Substitutions in a minibinder against a bacterial transcriptional regulator

The site on this bacterial transcriptional regulator poses a problem of mixed chemistry. Acidic and basic side chains lie among small nonpolar patches on its helices and loops, so a binder has to cover the nonpolar surface while finding partners for the polar groups it takes out of water. The binder here is a helical protein of 69 residues. All structures and binding effects below are computed, not measured.

Target sequence: MPTSTRFAVAIHILTDIALHHGQAVRSEDIARSVNTNPTVVRRLLGALADAGLTYSQMGQGGGALLARPPEQISLLDIYRAVEDPLYFTLHRSKPNPKCYIGHNITPVLENEFLRITCVLETALAETTIADMANRVEDCAGFPFKPSNLGQQEAK

Starting binder sequence: DEYEEKYKGYIKIFEEIAEKTKNETVRRIANSEIRYLEFERRKGRLNDQVFIQAAVTLLNVLKLLKKEQ

Backbone model:
């Protein structure tokens, strides 16, 4: 996919849930924040749940919750949940083995893609959803306050 | 069956790295790989691409640990 929209929306979803501090968040509310169809959000929540990053509570006051503390969810975890496992792929057909360039290019590409992939993994692992939640609040200049629906007084 | 043996080998390696390392980023990478392998195994999706990723991640972790020396 050329846009990576799934990755950005997945981070948005998890950051939204994290800012609710243990209150279940409905997919409709997340979709309103993302400005997208709730069906798109539910599909991504499914992928996130399959990867063990979220789970759902049913019934009144239900919705999505984090399956792990936000400081234990890295962007690398999210990437692996919603994107392909390889960041870069080689040619669909083998290059021409009788061409000097075609014969020799594959190991050169493999080595460079390995280097770039390692840099990406390290960068993705360095940021957590807790970091993202903090940065959102820093950017806003004041803390997020969840709606009362999610805080139906833990009675 | 060959994939099951590879799975067990990579899990053991990454668990040892995660336990021994003092580098939080290395620990996060190792744990993320462990969870990824476990989920792919549960879904019956262990394949060559999964283990190519595991090998790449192991090389990354070893490179990061080497820089700490």
């Amino acid at each position: 996919m050329p846009t990576s929209t799934r990755f950005a929306v997945a981070i948005h979803i998890l950051t939204d849930i994290a800012l609710h501090h243990g209150q279940a968040v409905r997919s409709e509310d997340i979709a309103r924040s993302v400005n997208t169809n709730p069906t798109v959000v539910r599909r991504l929540l499914g992928a996130l749940a399959d990867a063990g990053l979220t789970y759902s509570q049913m019934g009144q006051g239900g919705g999505a919750l984090l399956a792990r503390p936000p400081e234990q969810i890295s962007l690398l975890d999210i990437y692996r949940a919603v994107e392909d496992p390889l960041y870069f792929t080689l040619h669909r057909s083998k290059p021409n083995p009788k061409c000097y360039i075609g014969h020799n290019i594959t190991p050169v590409l493999e080595n460079e893609f390995l280097r770039i992939t390692c840099v990406l993994e390290t960068a993705l692992a360095e940021t957590t959803i807790a970091d993202m939640a903090n940065r959102v609040e820093d950017c806003a200049g004041f803390p997020f306050k969840p709606s009362n629906l999610g805080q139906q007084e833990a009675k | 069956d060959e994939y099951e043996e590879k799975y067990k080998g990579y899990i053991k390696i990454f668990e040892e790295i995660a336990e021994k390392t003092k580098n939080e980023t290395v620990r996060r990478i190792a744990n993320s790989e462990i969870r990824y392998l476990e989920f792919e195994r549960r879904k019956g999706r262990l394949n060559d691409q999964v283990f190519i990723q595991a090998a790449v991640t192991l090389l990354n972790v070893l490179k990061l640990l080497k820089k700490e020396q």

The binder uses its second and third helices. On helix 2, Arg28 hydrogen-bonds to the backbone of target Ala125 and Glu126, while Ser32, Glu33, Arg35 and Tyr36 gather around target Asp77 and Arg80. On helix 3, Val56 and Leu59 rest against target Leu114, and Gln53, Thr57 and Asn60 hydrogen-bond to target Glu121.

Each candidate is made from, and compared with, the parent sequence, meaning the best design up to that point. Target residues are identified as such, and all others belong to the binder.

Candidate 1. Ile52→Leu/Thr57→Ser, both on helix 3, is predicted to be helpful and becomes the parent sequence. Serine keeps the threonine's hydrogen bonds to target Arg80 and Glu121 but no longer packs against the glutamate, which suggests that the hydroxyl is the useful part. Position 52 has no lasting contact before or after. The contacts do not explain the gain or assign it to either substitution.

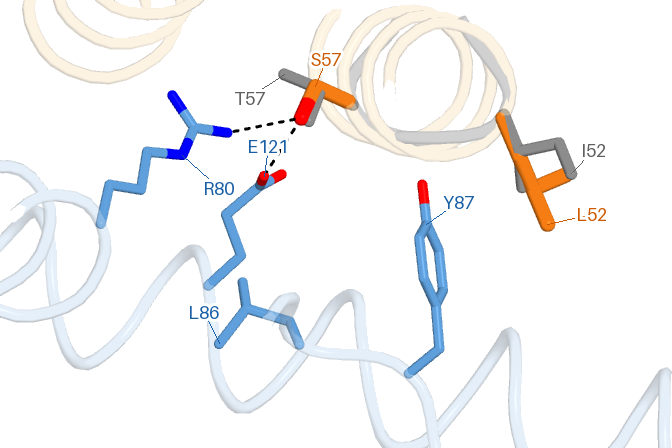
Thr57→Ser/Ile52→Leu, with old side chains in gray, new ones in orange, and target Arg80, Leu86, Tyr87 and Glu121 in blue. Dashes in these pictures mark polar contacts in a single prediction; some don't hold up in repeat predictions, and the text doesn't count them.

Candidate 2. Glu33→Trp/Ser57→Glu ranks far worse, and the binder cannot be placed reliably on the target. Tryptophan removes the charge that pairs with target Arg80, while glutamate brings a negative charge to a position that hydrogen-bonds to target Glu121. Bulk on helix 2 and repulsion on helix 3 are both plausible causes.

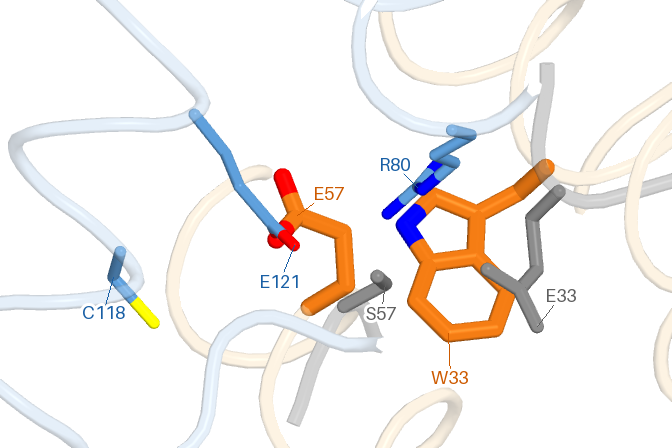
Ser57→Glu/Glu33→Trp, shown with target Arg80, Cys118 and Glu121.

Candidate 3. With Thr25→Ile/Gln53→Tyr/Val56→Ala, predicted binding is reduced. On helix 2, Ile25 extends its packing to target Ala125. Tyr53, replacing a glutamine that only grazes the surface in the parent sequence, lies against target Thr117 and hydrogen-bonds to the backbone of target Phe88. Ala56, however, hardly reaches target Leu114. Nearby, Asn60 loses its bond to target Glu121 and Leu64 leaves target Thr122. These helix 3 losses may outweigh the new contacts.

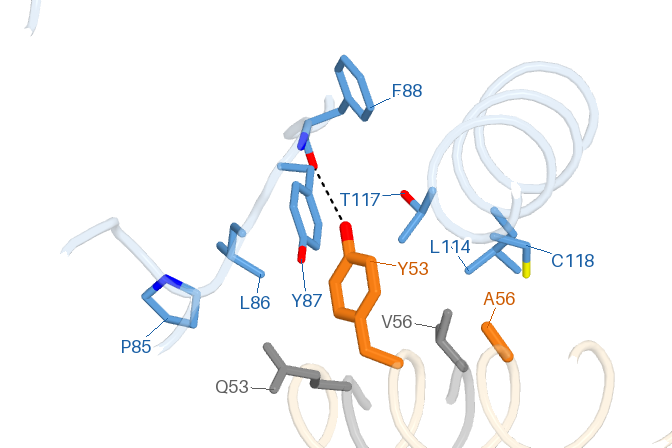
Gln53→Tyr/Val56→Ala, with target Pro85, Phe88, Leu114, Thr117 and Cys118.

Candidate 4. For Gln53→Tyr/Val56→His, the predicted effect is strongly negative. Tyr53 now lies along the target loop from Pro85 to Tyr87, and His56 meets target Leu114 as the valine does. A larger, more polar ring may suit that leucine poorly, and Asn60 again loses its hydrogen bond to target Glu121, so helix 3 may be seated differently.

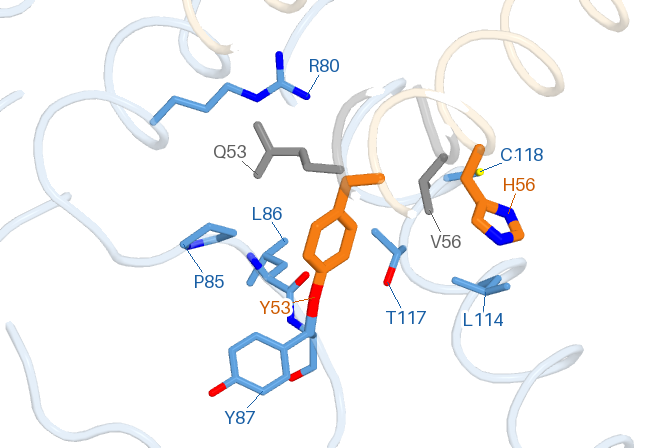
Gln53→Tyr/Val56→His beside target Pro85, Leu86, Tyr87 and Leu114.

Candidate 5. Thr25→Tyr/Asn60→Met is expected to hurt severely, and gives no trustworthy model of the complex. In the parent sequence, Asn60 hydrogen-bonds to the backbone of target Cys118 and to target Glu121 and Thr122, a network that methionine cannot reproduce. That is a likely cost, although the large ring replacing Thr25 beside target Glu126 could contribute.

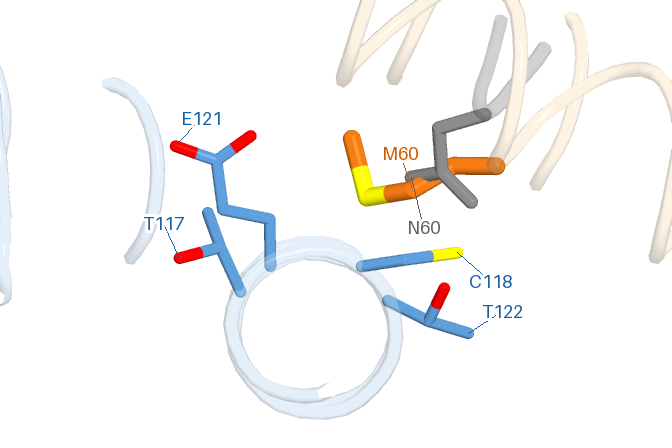
Asn60→Met among target Thr117, Cys118, Glu121 and Thr122.

Candidate 6. Ser32→His/Leu52→Trp ranks much worse, with no dependable bound arrangement to inspect. Ser32 fits against target Leu76 while hydrogen-bonding to target Asp77 and Arg80, and an imidazole ring probably needs more room than this spot offers. Leu52 has no stable contact to lose, but tryptophan there might disturb the binder's own packing.

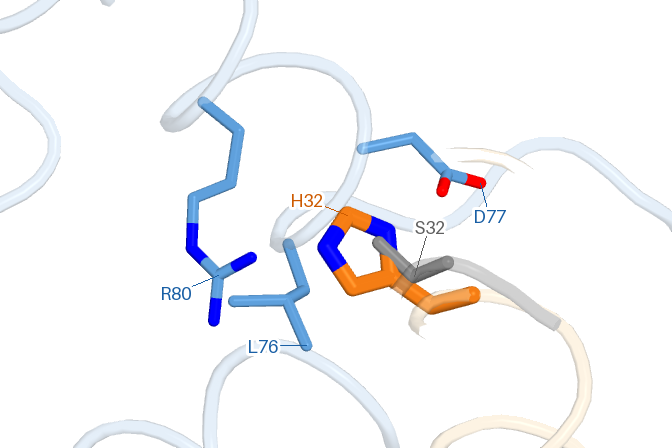
Ser32→His with target Leu76, Asp77 and Arg80.

Candidate 7. Ile29→Trp/Gln53→Trp/Val56→Phe is predicted to be very harmful. In the parent sequence, Ile29 on helix 2 sits against target Glu121 and Ala125, Val56 meets target Leu114, and Gln53 only brushes the target. Large aromatic rings on both helices could hold the surfaces apart, but the binder's placement is too uncertain to confirm this.

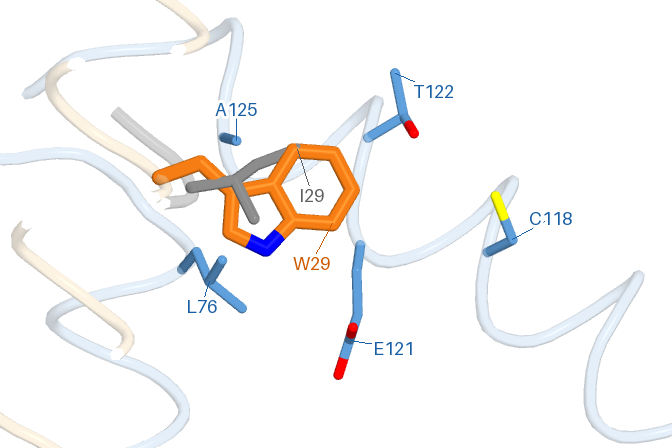
Ile29→Trp, drawn with target Leu76, Glu121, Thr122 and Ala125.

Candidate 8. Ser32→Val/Glu33→Asp has a negative predicted effect. The shorter acid preserves the salt bridge to target Arg80. Valine packs against target Leu76, Asp77 and Arg80, but the serine's hydrogen bonds are gone, as is the bond from Asn60 to target Glu121. A reasonable inference is that nonpolar contact is a poor exchange for hydrogen bonds beside these charged groups.

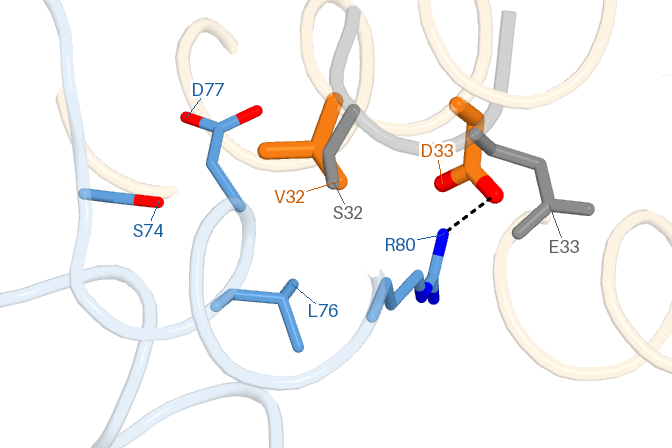
Ser32→Val/Glu33→Asp near target Ser74, Leu76, Asp77 and Arg80.

Candidate 9. With Glu33→Gln/Phe39→Leu, predicted binding is improved, and both helix 2 substitutions enter the parent sequence. Gln33 replaces the salt bridge to target Arg80 with a hydrogen bond, so the charge appears dispensable. Leu39 touches target Ala51 as well as target Asp50, where the phenylalanine rests. Arg42 gains a bond to the backbone of target Asp50, while the backbone of Ser32 loses its bond to target Arg80. Leucine may let this end of the helix settle more closely, though neither substitution is tested alone.

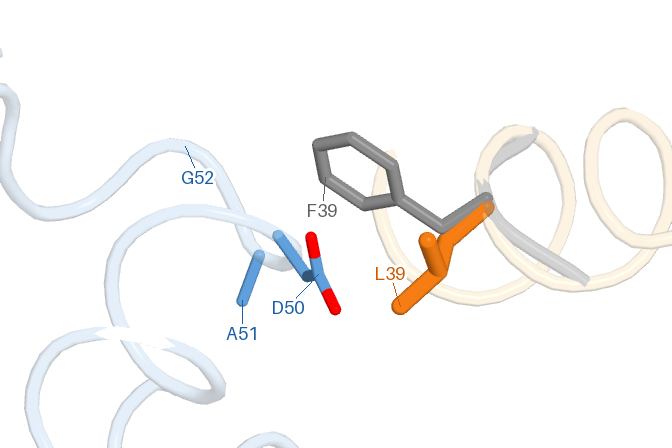
Phe39→Leu beside target Asp50, Ala51 and Gly52.

Candidate 10. Arg28→Gln/Arg35→Asp/Asn60→Gln ranks far worse and yields no convincing complex. Glutamine lacks the reach with which Arg28 meets the target backbone. Asp35 puts an acid where the arginine forms a salt bridge with target Asp77, and Gln60 moves a well-connected amide outward by one carbon. Any of these could account for the drop.

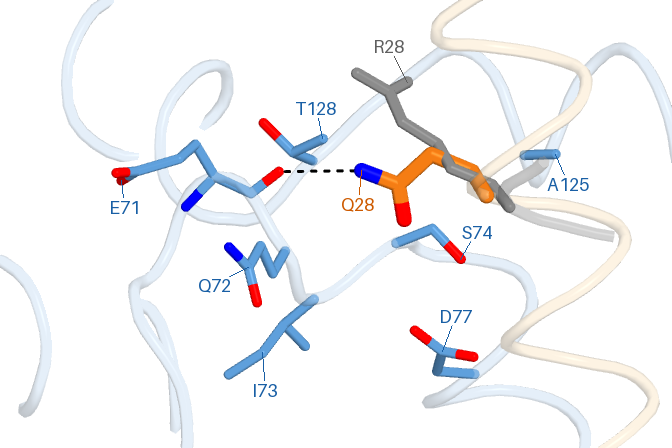
Arg28→Gln with target Glu71, Gln72, Ala125 and Thr128.

Candidate 11. Arg28→Leu/Gln49→Arg is expected to hurt a great deal. Leu28 keeps contact with target Ala125 and also touches target Gln72, but its side chain cannot donate hydrogen bonds to the backbone of target Ala125 and Glu126. On helix 3, position 49 goes from skimming target Tyr87 to having no persistent contact. The lost backbone bonds seem the likelier cause.

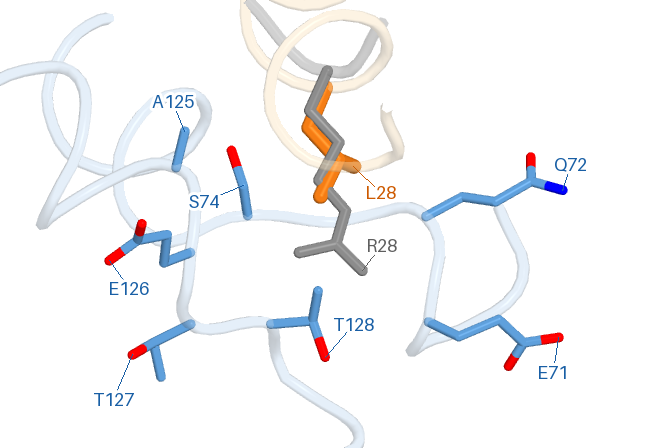
Arg28→Leu, shown with target Gln72, Ala125, Glu126 and Thr128.

Candidate 12. For Gln53→Ser/Asn60→Pro, predicted binding is greatly reduced. Pro60 still lies against target Cys118 but makes none of the asparagine's hydrogen bonds, and Ser53 retains little of the glutamine's contact with target Pro85. Ile29 also loses touch with target Glu121. Because proline has no backbone amide hydrogen, it may distort helix 3 as well.

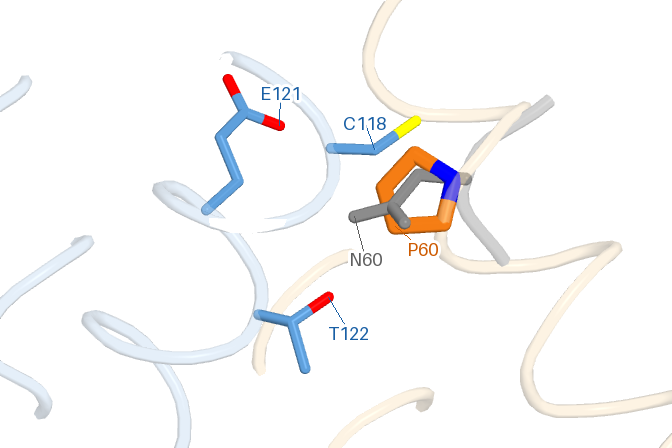
Asn60→Pro next to target Cys118, Glu121 and Thr122.

Candidate 13. Asn60→Tyr/Lys63→Tyr is predicted to be highly harmful, leaving the binder's position unresolved. Lys63, a turn further along helix 3, has no regular partner on the target, so suspicion falls mainly on position 60. Tyrosine can hydrogen-bond, but its hydroxyl lies well beyond the point where the asparagine amide meets target Cys118, Glu121 and Thr122.

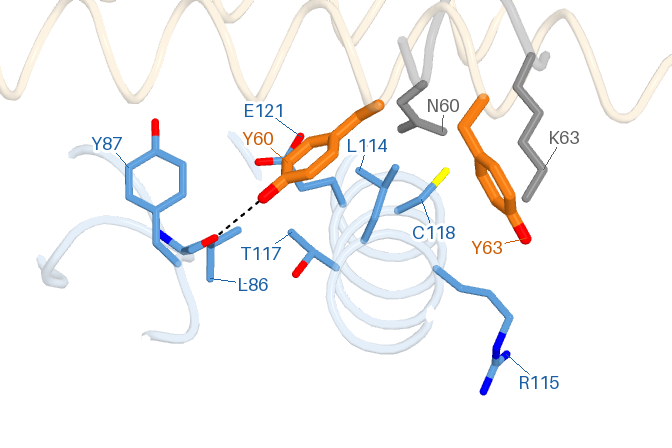
Asn60→Tyr/Lys63→Tyr with target Leu114, Arg115, Cys118 and Glu121.

Candidate 14. Gln53→Tyr/Asn60→His ranks much worse, and the modelled complex is again unreliable. Histidine is polar, yet its ring presumably cannot match the asparagine's hydrogen-bond geometry. Tyr53, replacing the glutamine against target Pro85, also appears in candidates 3 and 4 and may share the blame.

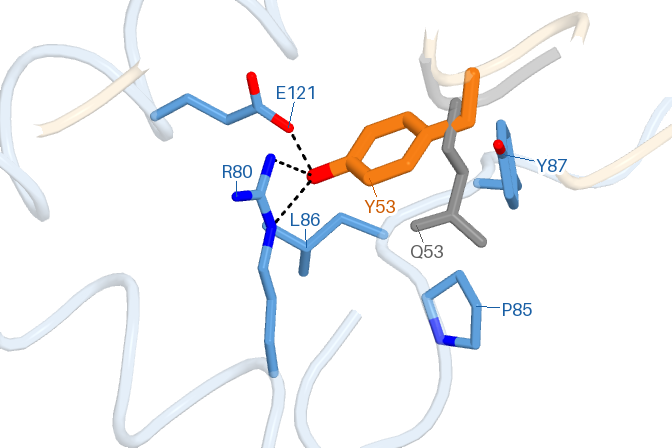
Gln53→Tyr near target Arg80, Pro85, Leu86, Tyr87 and Glu121.

Candidate 15. Arg35→Gly/Tyr36→Phe is predicted to be harmless, ranking about level with the parent sequence, which is retained. Phe36 lies against target Arg80 as the tyrosine does, suggesting that the ring suffices. Gly35 gives up the salt bridge to target Asp77 but also removes a positive charge from beside target Arg68, and those effects may roughly cancel.

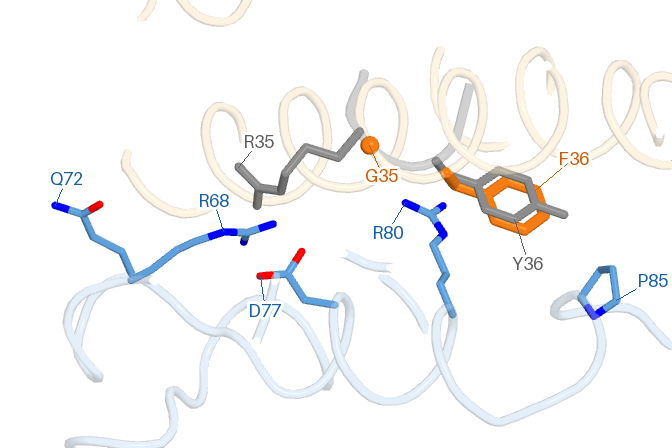
Arg35→Gly/Tyr36→Phe, drawn with target Arg68, Asp77 and Arg80.

Candidate 16. For Thr25→Val/Leu59→Ile/Lys63→Glu, the predicted effect is positive, and all three pass into the parent sequence. Ile59 packs against target Leu114, which Leu59 by this stage scarcely reaches. Val25 keeps the threonine's contact with target Glu126, and position 63 still has no consistent partner. Better cover of the target leucine is the visible change, but the other substitutions may contribute.

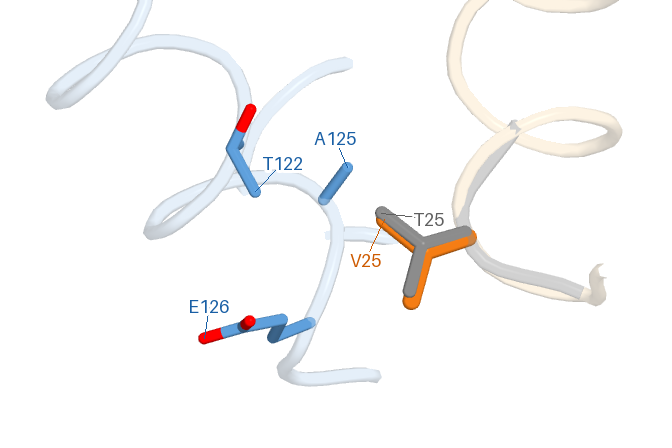
Thr25→Val beside target Thr122, Ala125 and Glu126.

Candidate 17. Arg28→Lys/Ile29→Val/Arg35→Lys ranks far worse, although each exchange is conservative. Lys28 touches target Ala125 without the arginine's hydrogen bonds to the target backbone. Val29 keeps target Glu121 but loses target Ala125, and Lys35 forms no salt bridge to target Asp77. Since candidate 15 gives up that bridge at little apparent cost, positions 28 and 29 are the more probable causes.

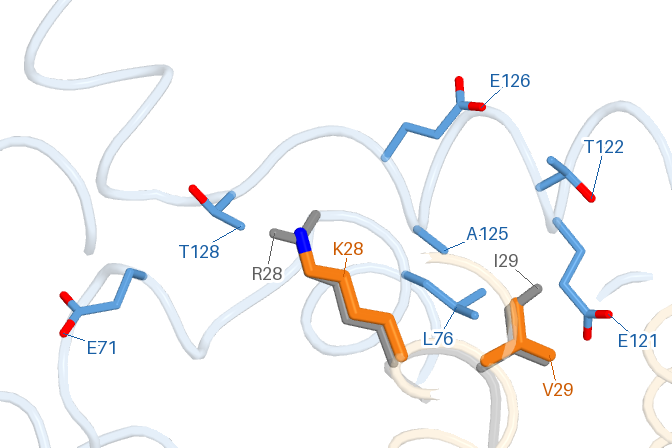
Arg28→Lys/Ile29→Val with target Glu121, Ala125, Glu126 and Thr128.

The best design overall is candidate 16, which ranks far better than the starting binder. It carries Thr25→Val/Glu33→Gln/Phe39→Leu/Ile52→Leu/Thr57→Ser/Leu59→Ile/Lys63→Glu.

Final binder sequence: DEYEEKYKGYIKIFEEIAEKTKNEVVRRIANSQIRYLELERRKGRLNDQVFLQAAVSLINVLELLKKEQ

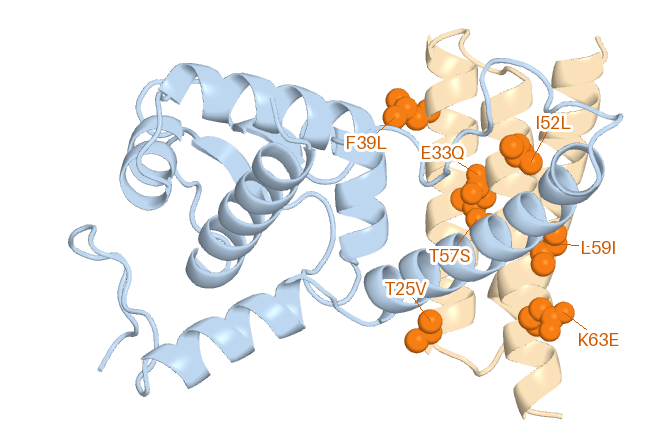
The whole final complex, with the target in pale blue, the binder in pale orange and the side chains that differ from the start as orange spheres.

Against this target, the predictions favor precisely placed hydrogen bonds surrounded by modest nonpolar side chains. They favor arginine at position 28, where the guanidinium reaches the backbone of target Ala125 and Glu126, and asparagine at 60, where a short amide engages target Cys118, Glu121 and Thr122. Every candidate that replaces either ranks far worse, though always alongside other substitutions. Serine is the favored residue at 32 and 57, offering a small hydroxyl to the charged cluster of target Asp77, Arg80 and Glu121.

Around these polar contacts, the preferred packing is mostly aliphatic: Val25 and Ile29 along the target helix bearing Ala125 and Glu126, Leu39 on target Asp50 and Ala51, and Val56 and Ile59 on target Leu114. There appears to be more freedom at position 33, which need not be charged, at 35, which can lose its side chain, and at 36, which accepts tyrosine or phenylalanine.

The predictions disfavor combinations that add bulky rings to the contact face, put an acid at 57 or a proline at 60, or shorten the side chains at 29 and 56. They also disfavor trading the hydrogen bonds at 28, 32 and 60 for packing alone, even when new contacts appear elsewhere.